# Shaping a Minibinder for a DUF4373 Domain

The surface covered by this binder belongs to a DUF4373 domain-containing protein from Bacteroidaceae. It is built from two loop segments and the helices around them, and it offers aromatic rings, aliphatic side chains and accessible backbone groups.

Target sequence: MKSVISDNKIIPFLPCYNVRTSQLHETKVSDLKTVYGCNGYAVYDYIENEIFRTGNHSLYWCKNMLCRVADYWALSPEEVEKIVEYCIQVDLFNAELYTKYHILTSAEIRQQYNNAGFFMAVNS

Starting binder sequence: SEEEEEIEENIPALEYMIDMLKKSPEKTPRKIEALKKLEKALKKLKKKKISNDDTSRVINENLGALN

Structure prediction before any mutation:
Amino acid sequence: MKSVISDNKIIPFLPCYNVRTSQLHETKVSDLKTVYGCNGYAVYDYIENEIFRTGNHSLYWCKNMLCRVADYWALSPEEVEKIVEYCIQVDLFNAELYTKYHILTSAEIRQQYNNAGFFMAVNS
Amino acid sequence: SEEEEEIEENIPALEYMIDMLKKSPEKTPRKIEALKKLEKALKKLKKKKISNDDTSRVINENLGALN
Repeated sequence: MKSVISDNKIIPFLPCYNVRTSQLHETKVSDLKTVYGCNGYAVYDYIENEIFRTGNHSLYWCKNMLCRVADYWALSPEEVEKIVEYCIQVDLFNAELYTKYHILTSAEIRQQYNNAGFFMAVNS
Repeated sequence: SEEEEEIEENIPALEYMIDMLKKSPEKTPRKIEALKKLEKALKKLKKKKISNDDTSRVINENLGALN
């Protein structure tokens, strides 16, 4: 089997997609669900999945992405914006990278990305 | 305005990505192509010859090159 290091983030079937989340991370997700309910989780989950689906470790938060997330879940852009801001407040996304560059990422997301990339990099 | 805010947000992101790609020790074809596209988008954005939506798309399409 050949794998390519670069952007080839062929995600192997990792049986424990959630096993890499920390207990602190799960608490933050629980807080999001408490404040914003299923809509809060849906927005966060969409963004996280979009990052990994495109083979990235981060996402540029822009009007296009805001509208795409809002349209997908049939939420107002205003509610999506509030949810994303809350994710920043509870450190589900890194505040510095968001404030400086409008980039959404986190240590947890980057660690999950690195674990998948490590698997592919070792096999190349 | 909203347009000016988007421009002010896009420029730092473009500059950050360009700097990261220039500092990268490994210059893969993807990184070279990404750098070319990002520098072009930054130049056009400063001259207002590219839309914010097109700029944001270029940024998102090339984030993966930062690896």

The binder has 67 residues and three helices. Helices 1 and 3 meet around target Tyr60, in a loop that includes target Asn56 through Cys62, and helix 1 also reaches target Tyr101 and Ile103. Every complex described here is a computed model, and every outcome a prediction rather than a measurement. Each step is compared with the template, meaning the best design so far.

## Step 1: Glu33→Ala

Binder Glu33, in helix 2, has no steady contact with the target. With alanine there, the score is essentially unchanged, and the template stays. Alanine finds no partner either, as expected away from the interface.

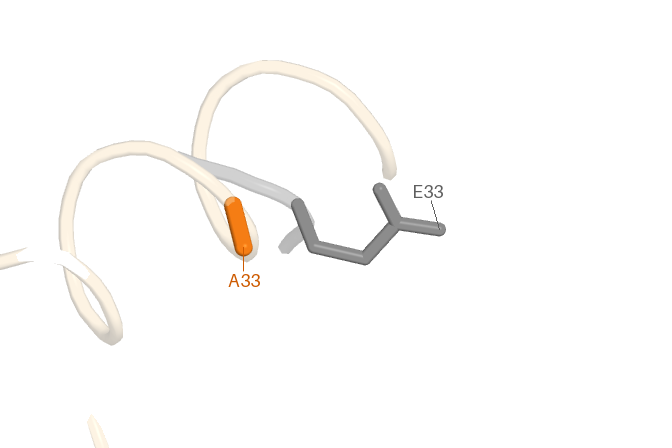
Glu33→Ala, with the old side chain gray and the new one orange; target residues, blue in close-ups, are too distant to appear. Here and below, any dashes link polar atoms that lie close in one sampled model; the discussion ignores those that don't recur across predictions.

## Step 2: Tyr16→Phe and Asn60→Asp

Binder Tyr16, in helix 1, rests against target Tyr101 and Ile103. Binder Asn60, in helix 3, touches target Tyr60 and hydrogen-bonds to its backbone. The variant is far inferior by the score and cannot be placed reliably on the target. Aspartate lacks the amide's hydrogen-bond donor, a plausible cause, although the lost tyrosine hydroxyl may also matter.

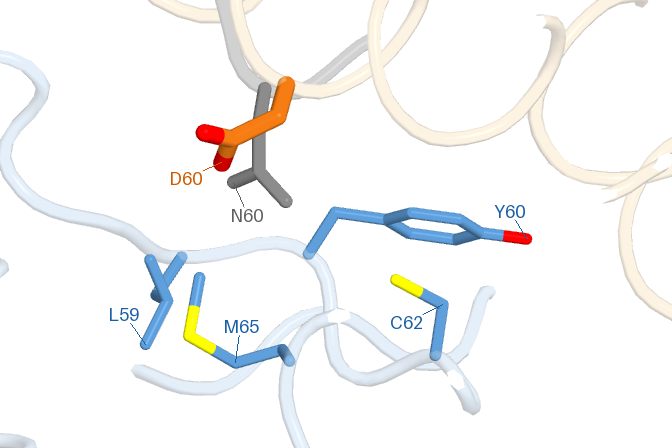
Asn60→Asp beside target Leu59, Tyr60, Cys62 and Met65.

## Step 3: Glu9→Val

In helix 1, binder Glu9 hydrogen-bonds through its backbone to target Tyr60. Valine scores about level with the template and is not kept. It leans on target His102, but that contact apparently brings no net gain.

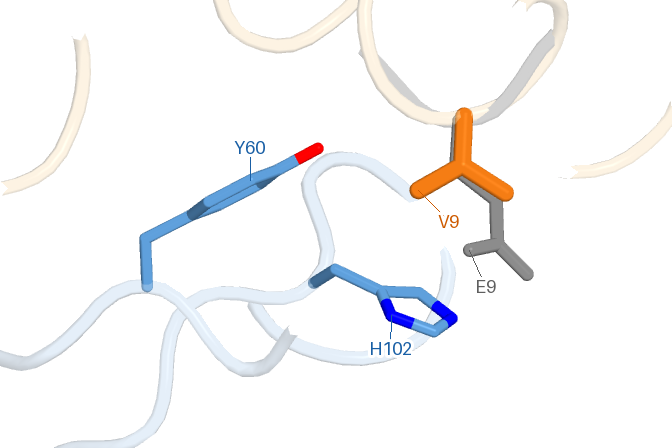
Glu9→Val with target Tyr60 and His102.

## Step 4: Ile59→Phe

Binder Ile59, in helix 3, lies against target Tyr60. By the score, phenylalanine is far inferior. No dependable binding arrangement emerges, which suggests that the space beside the tyrosine cannot hold a larger, rigid ring.

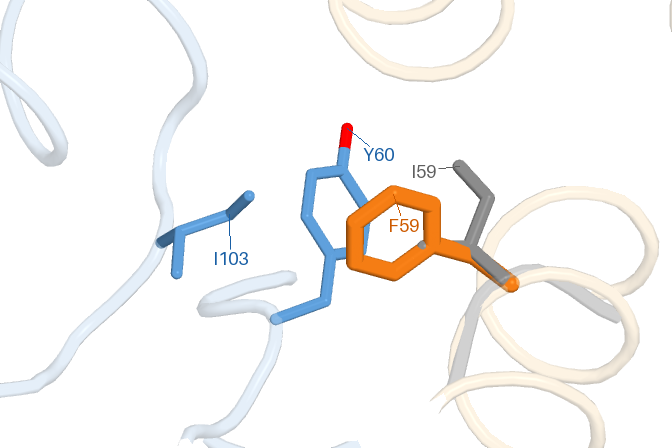
Ile59→Phe overlaid on the template's pose, with target Tyr60 and Ile103.

## Step 5: Asn60→Phe

This change replaces the binder amide that bonds to the backbone of target Tyr60. The result is far inferior by the score, and the modeled complex becomes uncertain. Phenylalanine probably crowds the loop while leaving a backbone group without its polar partner.

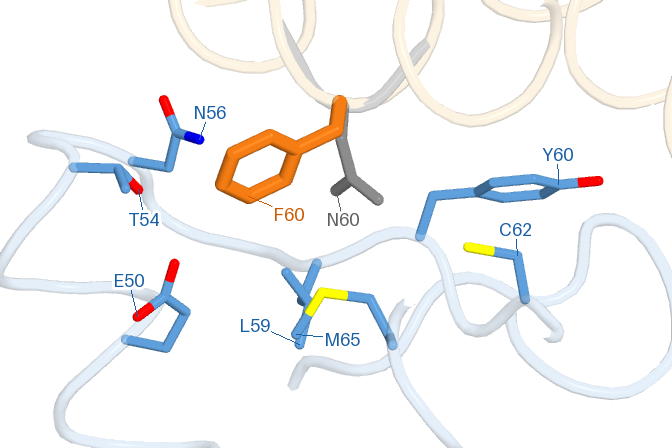
Asn60→Phe overlaid on the template's pose, near target Asn56, Leu59, Tyr60 and Cys62.

## Step 6: Asp19→Arg and Ser56→Ala

Binder Asp19, in helix 1, has no lasting target contact, while binder Ser56, in helix 3, touches target Tyr60 and Cys62. The pair is superior by the score and enters the template. Arg19 now hydrogen-bonds to target Tyr101, and Ala56 keeps serine's contacts. Arginine's reach may help, as may alanine's nonpolar character and preference for helices, but their contributions cannot be separated.

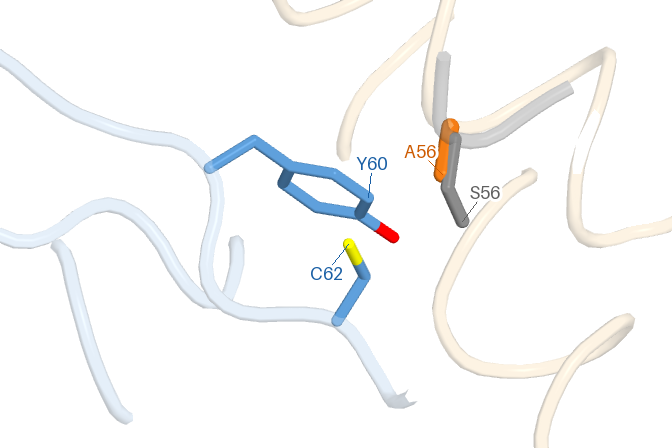
Ser56→Ala against target Tyr60 and Cys62.

## Step 7: Arg19→Thr and Leu63→Val

Binder Arg19 bonds to target Tyr101, and binder Leu63, in helix 3, nestles against target Leu59 and Tyr60. Together the changes are inferior by the score. Thr19 has no steady partner, Val63 touches target Ser58 instead, and binder Gly64 loses its backbone hydrogen bond to target Asn56. Both replacements may be too short to reach the former partners.

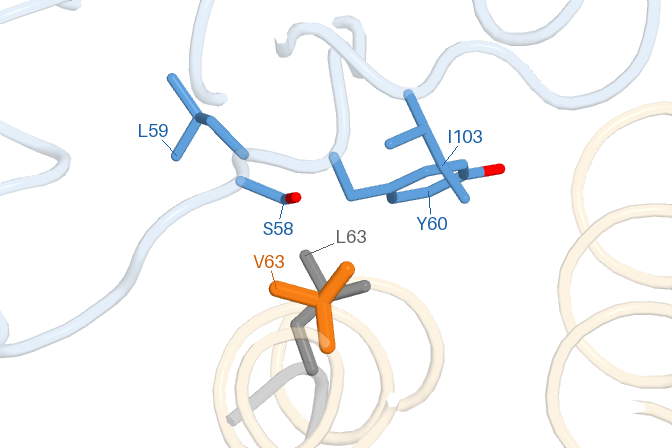
Leu63→Val among target Ser58, Leu59, Tyr60 and Ile103.

## Step 8: Glu9→Phe and Leu63→Pro

In the template, binder Glu9 bonds to target Tyr60 and touches His102, while binder Leu63 meets target Leu59 and Tyr60. This variant proves far inferior by the score. The binder shifts: its Phe9 lies against target Lys100, Tyr101 and His102, its Pro12 against Tyr101, and its Pro63 against Thr54. The bond from binder Gly64 to target Asn56 disappears. Proline may distort helix 3, though the new ring could also drive the shift.

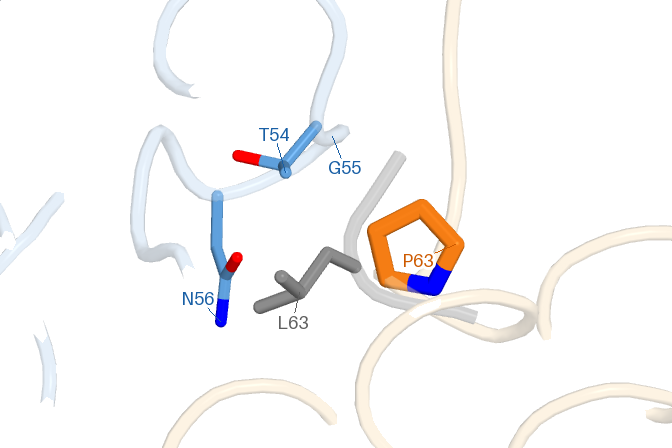
Leu63→Pro near target Thr54, Gly55 and Asn56, with the old binder overlaid on the new pose.

## Step 9: Glu5→Lys and Glu9→Lys

Binder Glu5, in helix 1, has no regular target partner, whereas Glu9 contacts target Tyr60 and His102. Reversing both charges is superior by the score, and both lysines are carried forward. Lys5 stays free, Lys9 keeps the same contacts, and binder Glu2 loses its salt bridge to target Lys63. These contacts do not explain the gain. One possibility is reduced repulsion within a glutamate-rich helix.

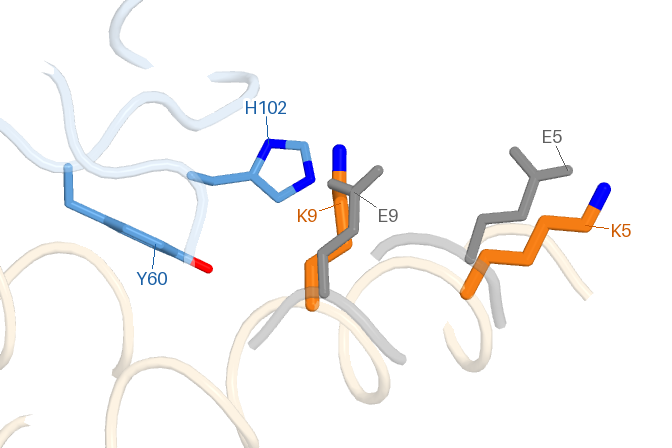
Glu5→Lys and Glu9→Lys with target Tyr60 and His102.

## Step 10: Leu63→Ile and Gly64→Leu

Binder Leu63 sits on target Leu59 and Tyr60, and the backbone of neighboring Gly64 bonds to target Asn56. The score marks this pair as inferior. Ile63 moves to target Ser58 and Ile103. Leu64 touches target Asn56 and Tyr113 without the hydrogen bond, and binder Asn67 stops resting on Tyr113. Branching near the backbone at 63, added bulk at 64, or both may spoil the fit.

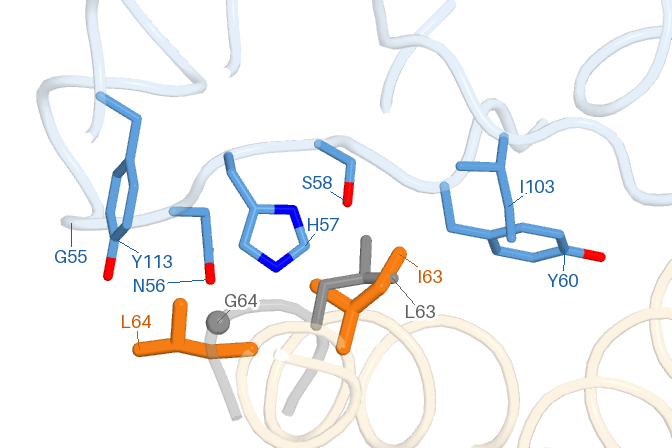
Leu63→Ile and Gly64→Leu near target Asn56, Ser58, Tyr60, Ile103 and Tyr113.

## Step 11: Glu6→Ile

Binder Glu6, in helix 1, only grazes target Cys62 and Lys63. Isoleucine leaves the score about where it was, so glutamate remains. Ile6 reaches target Leu66 and Glu81, and binder Pro12 meets target Tyr101. Extra nonpolar contact here seems to add little.

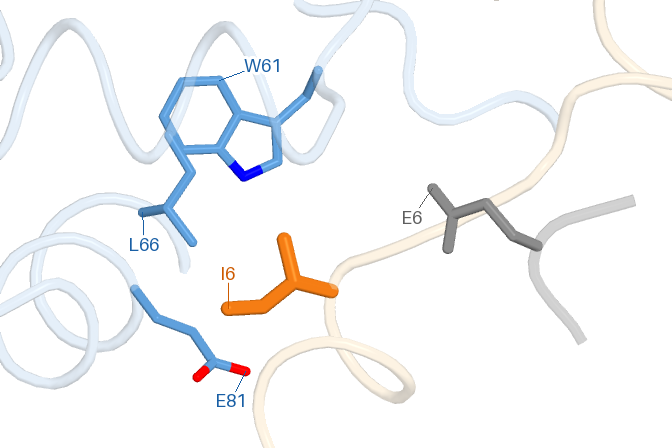
Glu6→Ile near target Trp61, Leu66 and Glu81, with the old binder overlaid on the new pose.

## Step 12: Leu63→Tyr

An aromatic ring replaces the binder leucine that contacts target Leu59 and Tyr60. The design is far inferior by the score, with no trustworthy placement on the target. Tyrosine is probably too bulky for a site that appears sensitive to shape.

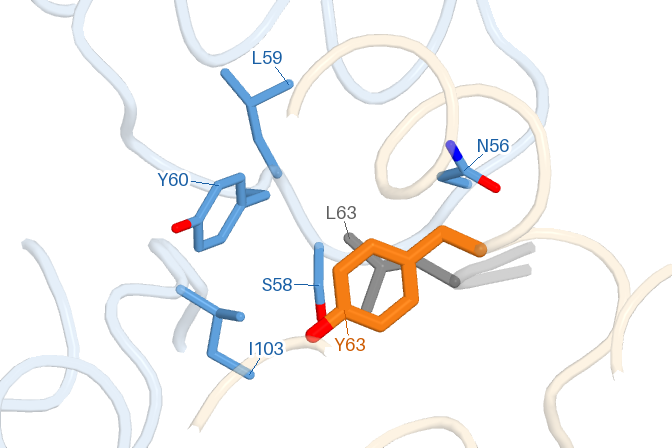
Leu63→Tyr among target Asn56, Ser58, Leu59, Tyr60 and Ile103.

## Step 13: Lys9→Pro and Asn60→Gln

Binder Lys9 contacts target Tyr60 and His102, and binder Asn60 hydrogen-bonds to target Asn56 and Tyr60. Variant and template are roughly tied by the score, and the template stands. Pro9 touches target Tyr101 and His102 but loses the bond to Tyr60. Gln60 keeps its bond to the target Tyr60 backbone and adds contact with Leu59, without the Asn56 bond. Binder Ile7 gains target Cys62, Lys63 and Leu66, while binder Asn67 comes off target Tyr113. Gains and losses may cancel.

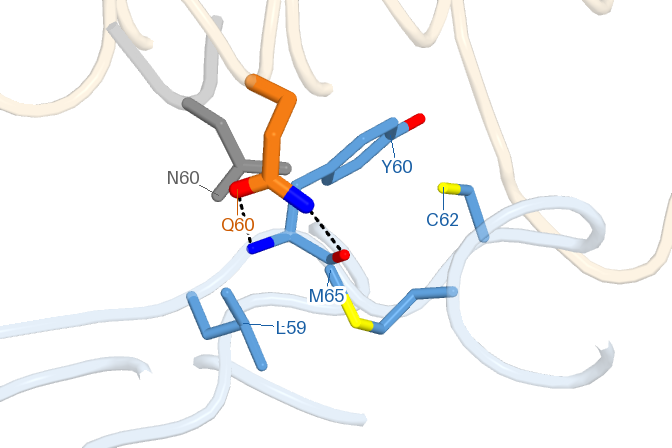
Asn60→Gln beside target Leu59, Tyr60, Cys62 and Met65.

## Step 14: Asn60→Ile and Leu63→Asn

Binder Asn60 bonds to the target loop, and binder Leu63 covers target Leu59 and Tyr60. Exchanging their polar and nonpolar characters is far inferior by the score. The model yields no convincing complex, plausibly because isoleucine cannot supply the side-chain hydrogen bond and asparagine suits a hydrophobic patch poorly.

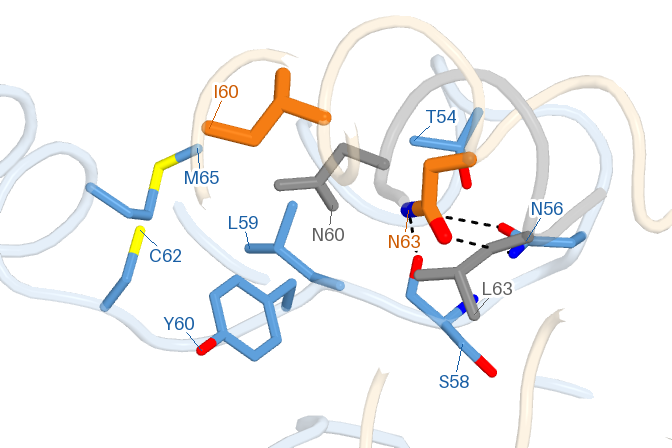
Asn60→Ile and Leu63→Asn near target Asn56, Ser58, Leu59 and Tyr60.

## Step 15: Leu63→Asp and Gly64→Glu

Two acids replace binder Leu63, which touches target Leu59 and Tyr60, and binder Gly64, which bonds to target Asn56. By the score the outcome is far inferior, and the binder's position is unresolved. Burying carboxylates against this largely uncharged loop would likely strip away their water with little compensation.

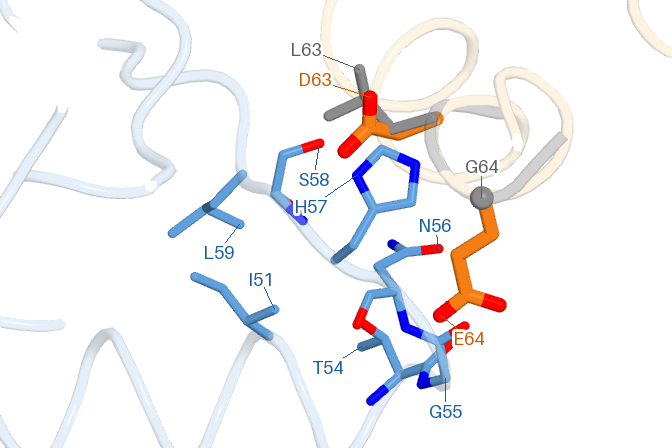
Leu63→Asp and Gly64→Glu overlaid on the template's pose, near target Asn56, His57, Ser58 and Leu59.

## Step 16: Lys9→Gly and Asn10→Asp

Binder Lys9 contacts target Tyr60 and His102. Next to it, Asn10 lies against that tyrosine and bonds to it through both backbone and side chain. The double change is inferior by the score. Gly9 merely brushes target Tyr60, while Asp10 keeps its packing and side-chain bond but loses the backbone one. Flexible glycine may loosen helix 1, though the added charge could contribute.

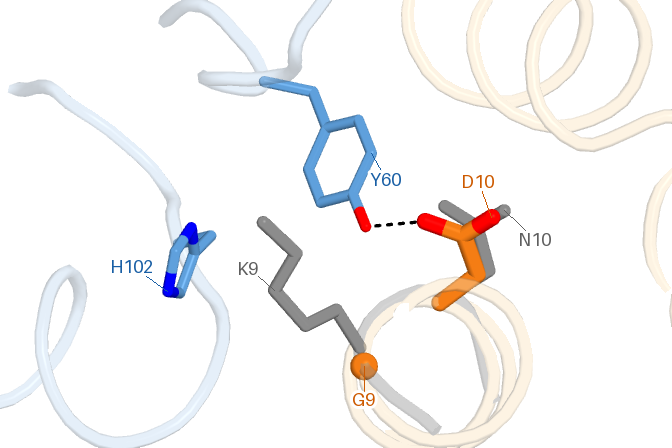
Lys9→Gly and Asn10→Asp with target Tyr60 and His102.

## Step 17: Asn60→Gln

Binder Asn60, bonded to target Asn56 and Tyr60, is lengthened by one methylene group. This change is superior by the score and is adopted. Gln60 retains both bonds, adds one to the backbone of target Ser58, and touches target Leu59. Binder Glu6 settles against target Lys63 and binder Leu63 against target Ile103, while binder Asn67 leaves target Tyr113. The longer amide seems to reach more of the loop, which suggests that proline masks its benefit in step 13.

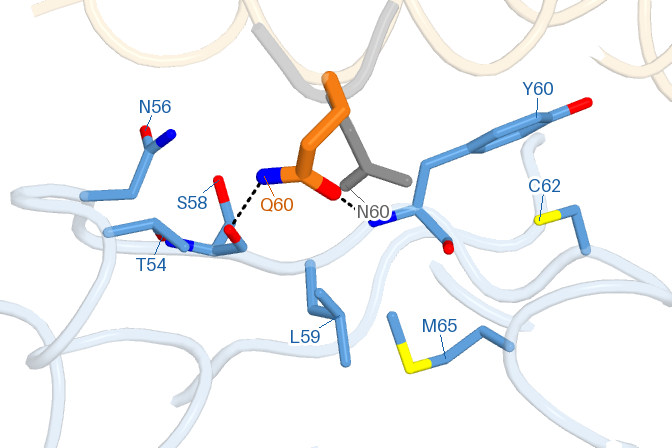
Asn60→Gln with target Asn56, Ser58, Leu59 and Tyr60.

## The resulting design

The best design carries Glu5→Lys, Glu9→Lys, Asp19→Arg, Ser56→Ala and Asn60→Gln. It is far superior to the starting binder by the score, and its interface is predicted with confidence.

Final binder sequence: SEEEKEIEKNIPALEYMIRMLKKSPEKTPRKIEALKKLEKALKKLKKKKISNDDTARVIQENLGALN

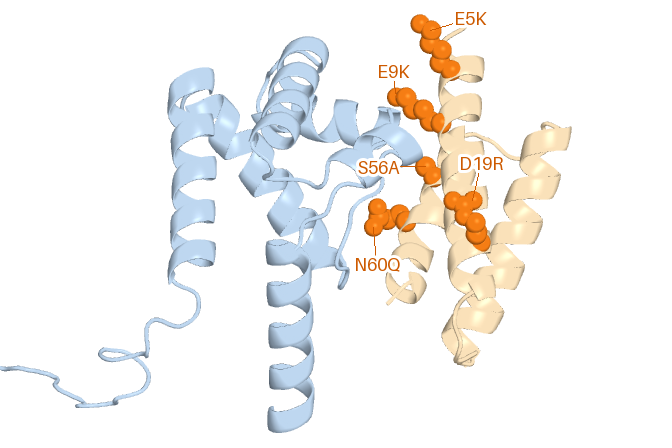
The whole final complex, with the target pale blue, the binder pale orange and side chains that differ from the start as orange spheres.

## What this target wants from a binder

The predictions favor enclosing target Tyr60 between two helices, using binder Lys9, Asn10 and Ala13 from one and Ala56, Ile59 and Leu63 from the other. At binder position 60 they favor a neutral amide that bonds to the loop backbone, glutamine more than asparagine. Leucine remains preferred at binder position 63 and glycine at 64, although most alternatives come paired with another change.

Nearby, binder Tyr16 covers target Leu97, Tyr101 and Ile103, and binder Arg19 supplies a long hydrogen-bond donor. That arginine is favored together with Ala56, as are the lysines at 5 and 9 as a pair. Binder positions 6, 9 and 33 accept some substitution.

The models argue against aromatic rings at binder positions 59, 60 and 63, each of which sharply reduces predicted binding on its own. Paired changes also caution against acids at 60, 63 and 64, isoleucine at 60, and proline, asparagine or β-branched residues at 63.